# Nanobody replacements at a helical site on a DUF3791 protein

A glutamate set in a helix among leucines and a tyrosine is the most distinctive residue of the site examined here. The target is a DUF3791 domain-containing protein from Eubacteriales, possibly one domain of it, and the binder is a nanobody.

Target sequence: MEANKILLQSLYKKIILEFSIRTGKDLEESMNYFYTSQIYELISEGVSDLHCRGAKYLAEELMLEEGFIEHKGFLK

Starting nanobody: QVQLQESGGGLVQAGGSLRLSCAASGSDYPIYGMGWYRQAPGKQREFVAISMTLLEVYAGSVKGRFTISRDNAKNTVYLQMNSLEPEDTAVYYCNVKARRTKYWGQGTQVTVSA

In silico complex, binder last:
Amino acid sequence: MEANKILLQSLYKKIILEFSIRTGKDLEESMNYFYTSQIYELISEGVSDLHCRGAKYLAEELMLEEGFIEHKGFLK
Amino acid sequence: QVQLQESGGGLVQAGGSLRLSCAASGSDYPIYGMGWYRQAPGKQREFVAISMTLLEVYAGSVKGRFTISRDNAKNTVYLQMNSLEPEDTAVYYCNVKARRTKYWGQGTQVTVSA
């Protein structure tokens, strides 16, 4: 899938926008969260099928990673 | 300061199994992603598997053979490694993320003999 760079950039934009909307962070800050995230590392390295997940799922995972929302099973 | 303790490595014959553990301590806040990377001699560190909050993700080379799981009450992640091959020989590193900081374990050696 050598020609999917444009599709990946579209996915990244959608993740960043969804994150920005839900957290209230501006675009620049939202981009910083995304591009320093585990999600981005995995997608950009091409070693998994994570890029096949929907942008809303990935944005929610990013919010959980950064602590803007919580998952009830992680309390301690 | 988060501290990571890996265990479970060792020598095993091809086709065998090992279970790696990594316990995190010293954090007063949730640990969101817990996973494993590995590094064979002369190669770059590569992703193996990660347990994120909603998803478990595997490298293609281990999918179907390795299973990641976690016990959130103990802040411990496990990697069940089945059908091991000599190519799986590497130092396996635990990796976790808490509050925008990544922490790495000291590594545990896994050696798979033919």

All structures and effects are computed, not measured, and each effect comes from comparing predicted interfaces. Every step modifies the reference, meaning the best design so far, and is judged against it. Numbering runs sequentially along each chain rather than following an antibody scheme. Residues belong to the binder unless marked as the target's.

## 1. Y32D/Y58P

Replacing these CDR1 and CDR2 tyrosines is predicted to be harmful, so the starting design remains the reference. Neither design can be placed reliably on the target, leaving no contacts to explain the difference.

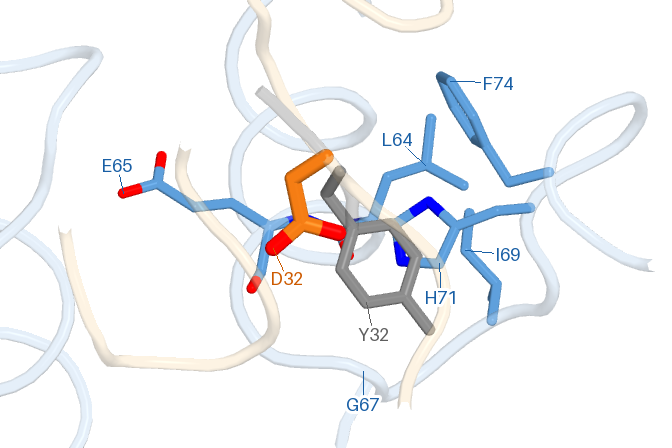
Y32D near target L64, E65, H71 and F74, with the old side chain gray, the new one orange and target residues blue, as in all close-ups. Here and below, any dashes link polar atoms that lie close in one sampled model; the text counts only contacts that most of the models share.

## 2. L55M

Predicted affinity increases with L55M in CDR2, which becomes the reference. The previously uncertain complex now has a defined arrangement, with M55 against target R53, Y57, L58 and E61. Methionine's long, flexible side chain may fit among these residues more easily than branched leucine.

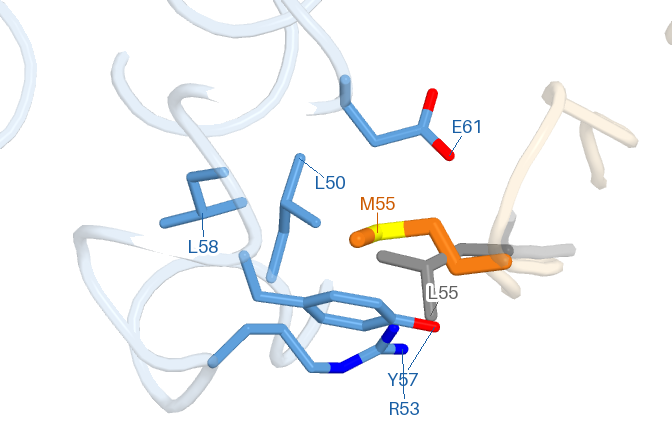
L55M with target L50, R53, Y57, L58 and E61.

## 3. T53I

This CDR2 replacement is predicted to be harmless but brings no gain, and it is not kept. Both residues hydrogen-bond to target E61 through the backbone and lie against target L64, H71 and F74, so the threonine hydroxyl appears dispensable.

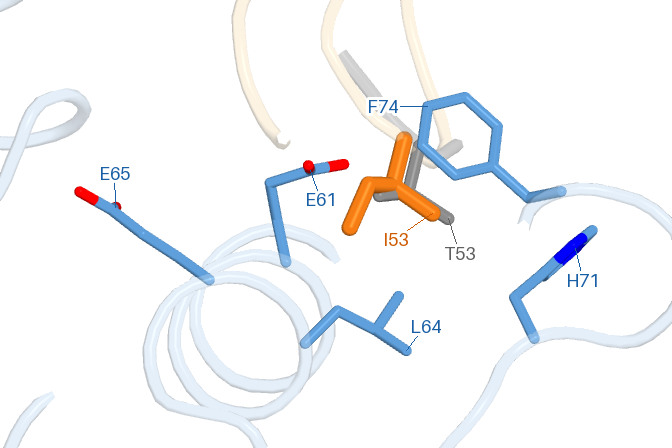
T53I with target E61, L64, H71 and F74.

## 4. M52L

M52L, also in CDR2, is predicted to be helpful and is carried forward. Methionine contacts target I39 and E61, whereas leucine keeps only the latter. Meanwhile, Y32 gains contact with target Q38 and I50 with target L42, suggesting that the shorter side chain lets its neighbours settle closer.

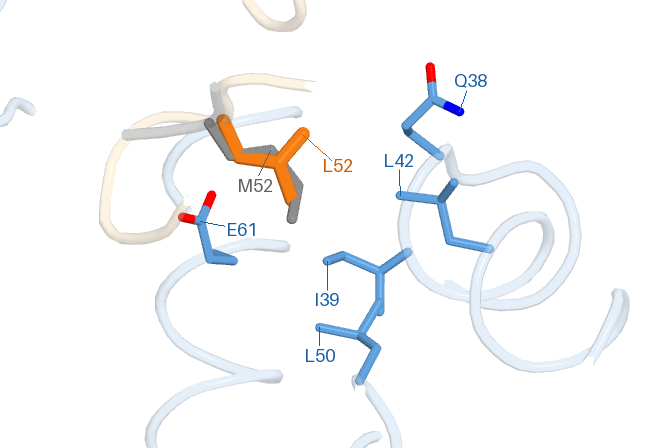
M52L with target Q38, I39, L42 and E61.

## 5. L52I/L54Y

Predicted affinity decreases with this CDR2 pair, and the reference stands. I52 retains leucine's contact with target E61. L54 lies against target E60, E61, L64 and H71; tyrosine instead rests on target Y57 and H71 and hydrogen-bonds to target E60. T53 and M55 lose their backbone bonds to target E61, although T53 forms another hydrogen bond to it. The larger ring may displace the loop, but neither replacement is tested alone.

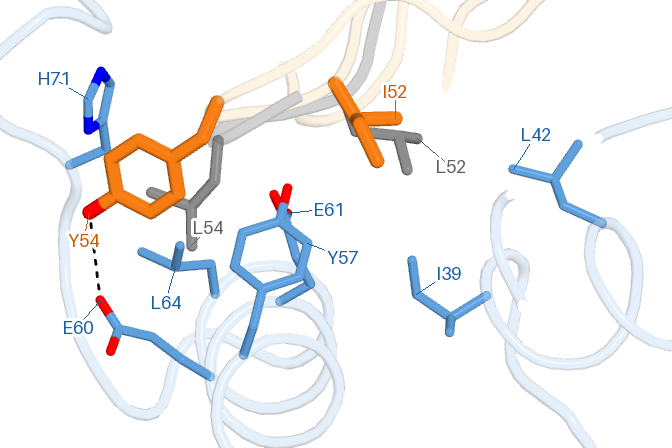
L52I/L54Y with target L42, Y57, E60, E61, L64 and H71.

## 6. T53I

Retested with L52 present, T53I leaves predicted affinity essentially unchanged and is again set aside. Position 53 keeps the same target partners. Added contacts of L52 with target L42 and of K97 with target Q38 bring no evident benefit.

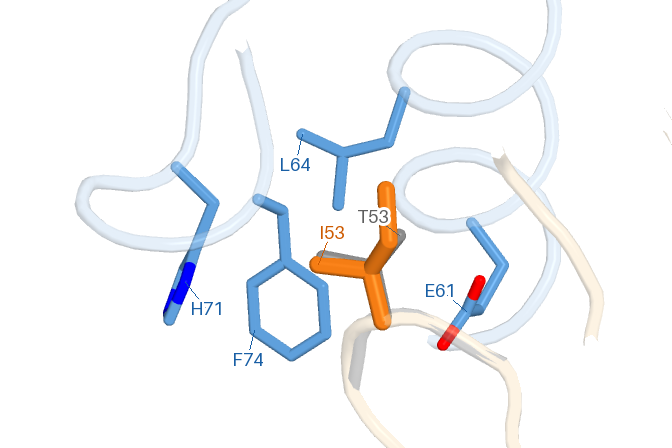
T53I with target E61, L64, H71 and F74.

## 7. E56N/V57I

These CDR2 replacements are predicted to be harmful and are dropped. E56 forms a backbone hydrogen bond with target R53, which N56 only grazes, while both V57 and I57 contact target L50. Losing that bond, along with a negative charge near an arginine, is a plausible cause, though the two effects cannot be separated.

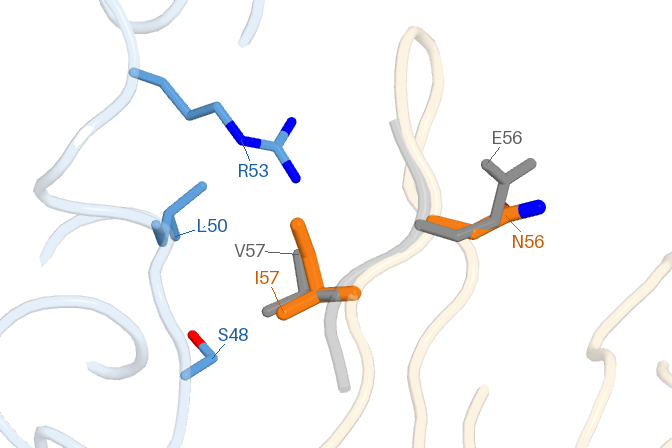
E56N/V57I with target S48, L50 and R53.

## 8. G33S

In CDR1, G33S is predicted to be harmless, without enough benefit to replace the reference. Glycine has no persistent target partner, whereas serine hydrogen-bonds to target Q38. An exposed hydrogen bond may be worth little because it replaces bonds to water.

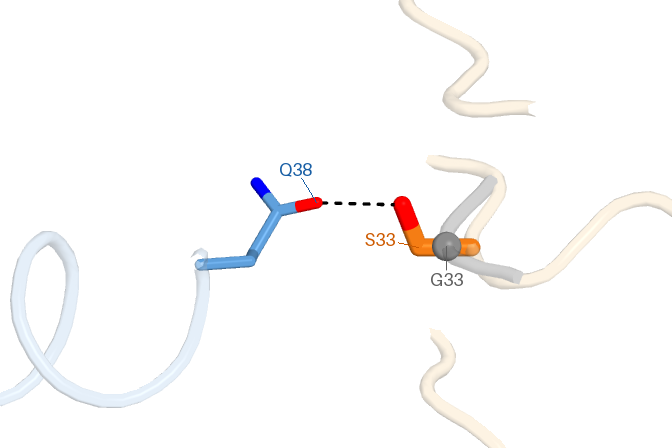
G33S with target Q38.

## 9. G33S/T53I/K102Y

Together, these replacements increase predicted affinity, and all are carried forward. S33 bonds to target Q38, and I53 keeps threonine's contacts. In CDR3, K102 gives up a salt bridge with target E41, while tyrosine hydrogen-bonds to that glutamate and lays its ring against target Q38. Y32 also gains contact with target E61, though M55 loses its backbone bond there. Because G33S and T53I are individually neutral, the gain may come from K102Y or from the combination.

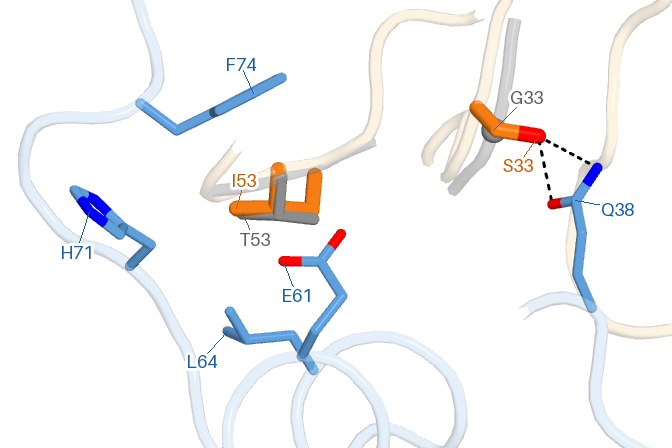
G33S and T53I with target Q38, E61, L64, H71 and F74.

## 10. I53R

Predicted affinity holds steady with I53R, and isoleucine stays. Arginine keeps the backbone bond to target E61 and contact with target L64, but leaves target H71 and F74. M55 regains its backbone bond to target E61. With threonine, isoleucine and arginine performing alike, the backbone here seems to matter more than the side chain.

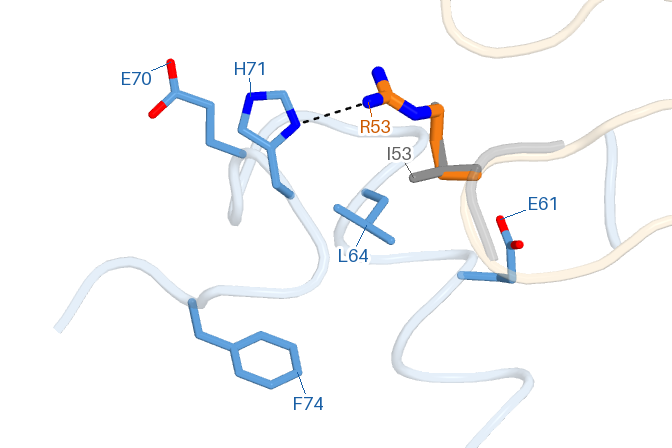
I53R with target E61, L64, H71 and F74.

## 11. S33N

S33N is predicted to be very harmful and is rejected. Asparagine hydrogen-bonds to target Q38 just as serine does. However, neighbouring Y32 shifts toward target F74, losing its hydrogen bond to target E61 and its contacts with target E61 and E65. Position 33 probably has room for glycine or serine but little more.

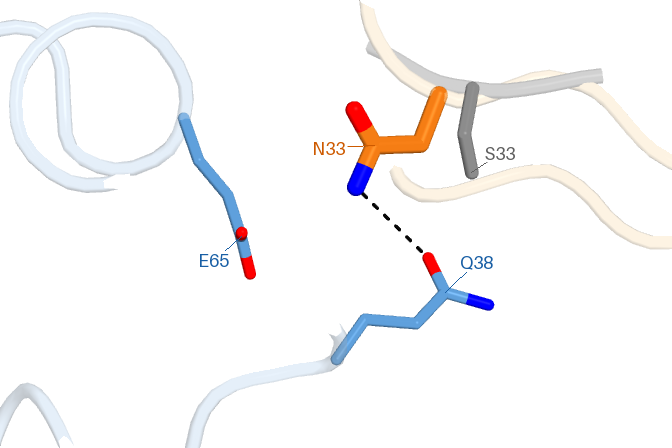
S33N with target Q38 and E65.

## 12. Y32Q/Y58L

Predicted affinity decreases when both tyrosines are replaced, so they are retained. Y32 hydrogen-bonds to target E61 and lies against target E61, L64 and E65; glutamine offers only a bond to the backbone of target E65. Either residue at 58 merely skims the target's V47–D49 loop. The lost ring at 32 is therefore the likelier cause, although it is not isolated.

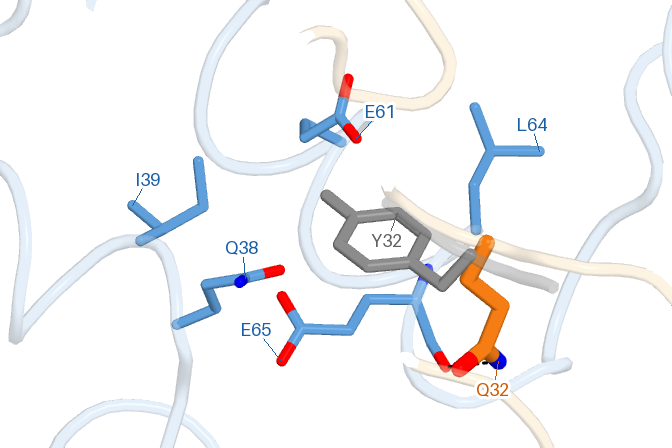
Y32Q with target E61, L64 and E65.

## 13. S33D/I50L/L52T

A large decrease in predicted affinity follows these replacements, and none is kept. In the reference, S33 bonds to target Q38, I50 lightly contacts target Q38 and L42, and L52 meets target L42 and E61. The variant cannot be placed reliably. Aspartate brings negative charge toward an acidic surface and threonine removes nonpolar bulk, so either could contribute.

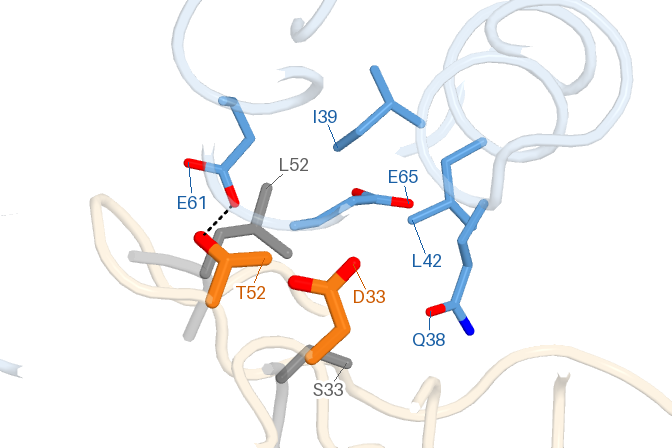
S33D and L52T with target Q38, L42, E61 and E65.

## 14. Y102D

Y102D is predicted to be harmful, leaving the reference unchanged. Tyrosine's contact with target Q38 and hydrogen bond to target E41 disappear, and aspartate finds no lasting partner. K97 also loses its salt bridge with target E65. Unlike lysine or tyrosine, aspartate is short and probably repelled by target E41.

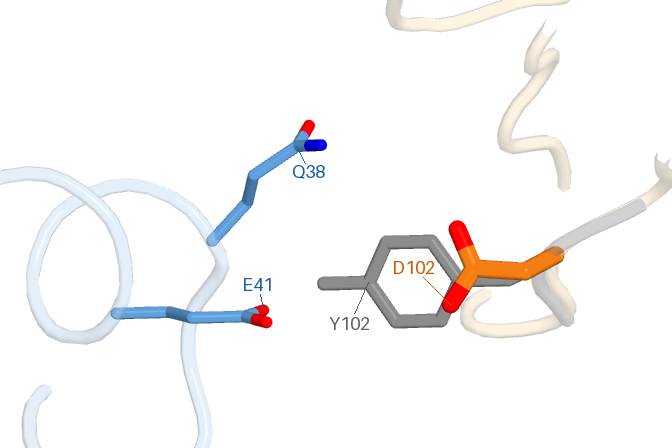
Y102D with target Q38 and E41.

## 15. I53P/R99G/Y102L

This combination lowers predicted affinity and is discarded. Proline still contacts target L64 and H71 but, lacking an amide hydrogen, loses the backbone bond to target E61. L102 loses the bond to target E41 and only brushes target Q38. In CDR3, R99 has no regular partner, and G99 makes just marginal contact with target E65. The changes at 53 and 102 both offer plausible explanations.

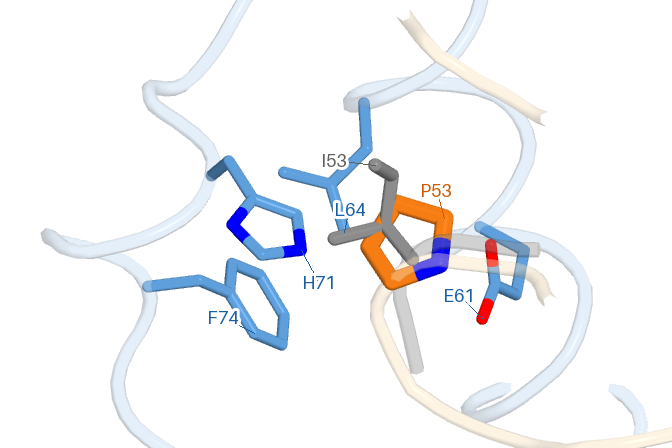
I53P with target E61, L64, H71 and F74.

## 16. P30R/R99G

This pair is predicted to be helpful and becomes the reference. In CDR1, P30 makes no sustained contact, whereas arginine hydrogen-bonds to the backbone of target L64 and E65. These lie near a helix end, where exposed carbonyls suit a positively charged donor. Position 99 has no stable partner before or after. The contacts point to R30, but a contribution from G99 cannot be excluded.

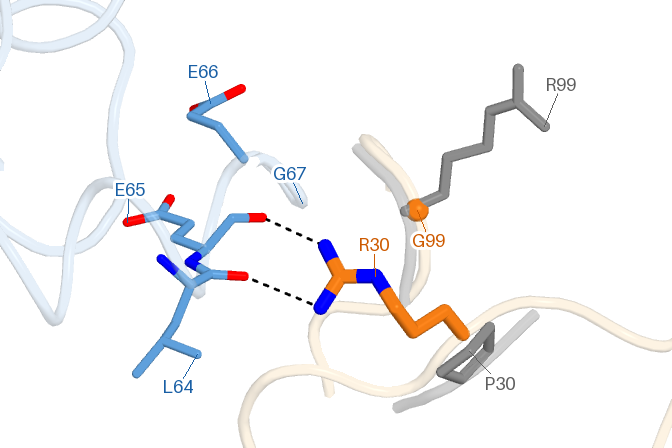
P30R/R99G with target L64, E65, E66 and G67.

## 17. I50L/L52K

Predicted affinity decreases sharply with this CDR2 pair, which is not adopted. Position 50 moves from target L42 to target Q38. K52 also leaves target L42, but contacts target I39 and E61, hydrogen-bonds to target Q38 and forms a salt bridge with target E65. Elsewhere, R30 loses its bonds to the target backbone and Y32 its bond to target E61. The new polar contacts apparently cannot offset these losses and the cost of partly burying a charge.

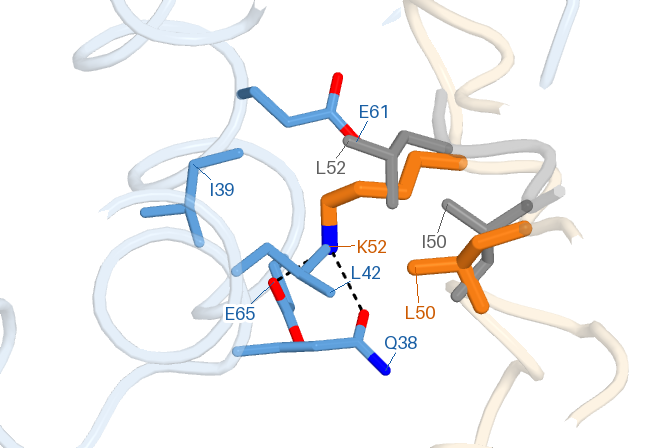
I50L/L52K with target Q38, I39, L42, E61 and E65.

## 18. L54P

L54P is predicted to be strongly harmful, and leucine is kept. L54 forms backbone hydrogen bonds with target Y57 and E61 and lies against target Y57, E60, E61, L64 and H71. Proline retains only the contact with target H71, while Y32, L52 and I53 also lose interactions with target E61. Its rigid ring and missing amide hydrogen probably disrupt the fit of the whole loop.

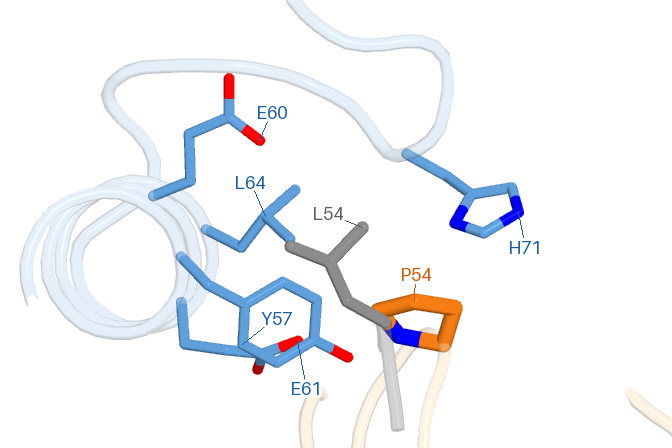
L54P with target Y57, E60, E61, L64 and H71.

## The final design and what the predictions favor

The best design is the reference from step 16, carrying P30R/G33S/M52L/T53I/L55M/R99G/K102Y. Its predicted affinity is far higher than that of the start, although the modelled interface is only moderately confident.

Final nanobody: QVQLQESGGGLVQAGGSLRLSCAASGSDYRIYSMGWYRQAPGKQREFVAISLILMEVYAGSVKGRFTISRDNAKNTVYLQMNSLEPEDTAVYYCNVKAGRTYYWGQGTQVTVSA

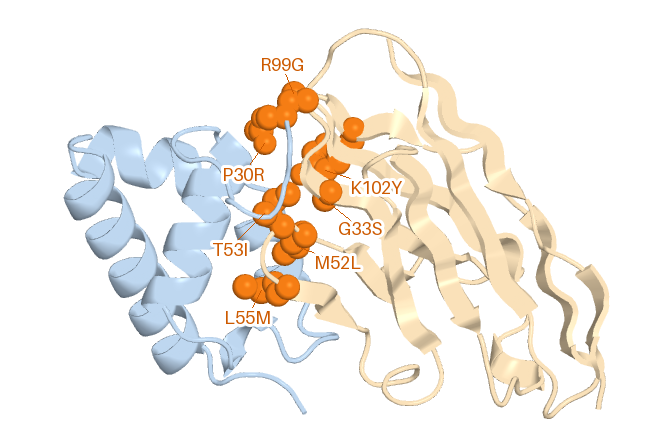
The final complex, with the target pale blue, the binder pale orange and side chains that differ from the start as orange spheres.

The predictions favor a CDR2 loop that presents its backbone at 53 and 54 to target E61, surrounded by nonpolar side chains. Leucine suits 52, beside target L42, and 54, between target Y57 and L64. Methionine suits 55, against target Y57 and L58, while 53 accepts threonine, isoleucine or arginine.

Around this core, the favored pattern is tyrosine at 32 against target E61, a small residue at 33, and tyrosine at 102 reaching target Q38 and E41. Arginine at 30, tested only alongside G99, appears to suit the target's helix end. E56 and V57 meet target R53 and L50. K97 and framework K63 pair with target E65 and D49, and framework F47 covers target L42 and V47, though these three positions are never varied.

The predictions argue most directly against proline at 54, asparagine at 33 and aspartate at 102. Combined replacements also caution against proline at 53, polar or charged residues at 52, and removing the ring at 32. On this target, a new hydrogen bond or salt bridge is not expected to help if it disturbs the fit around target E61.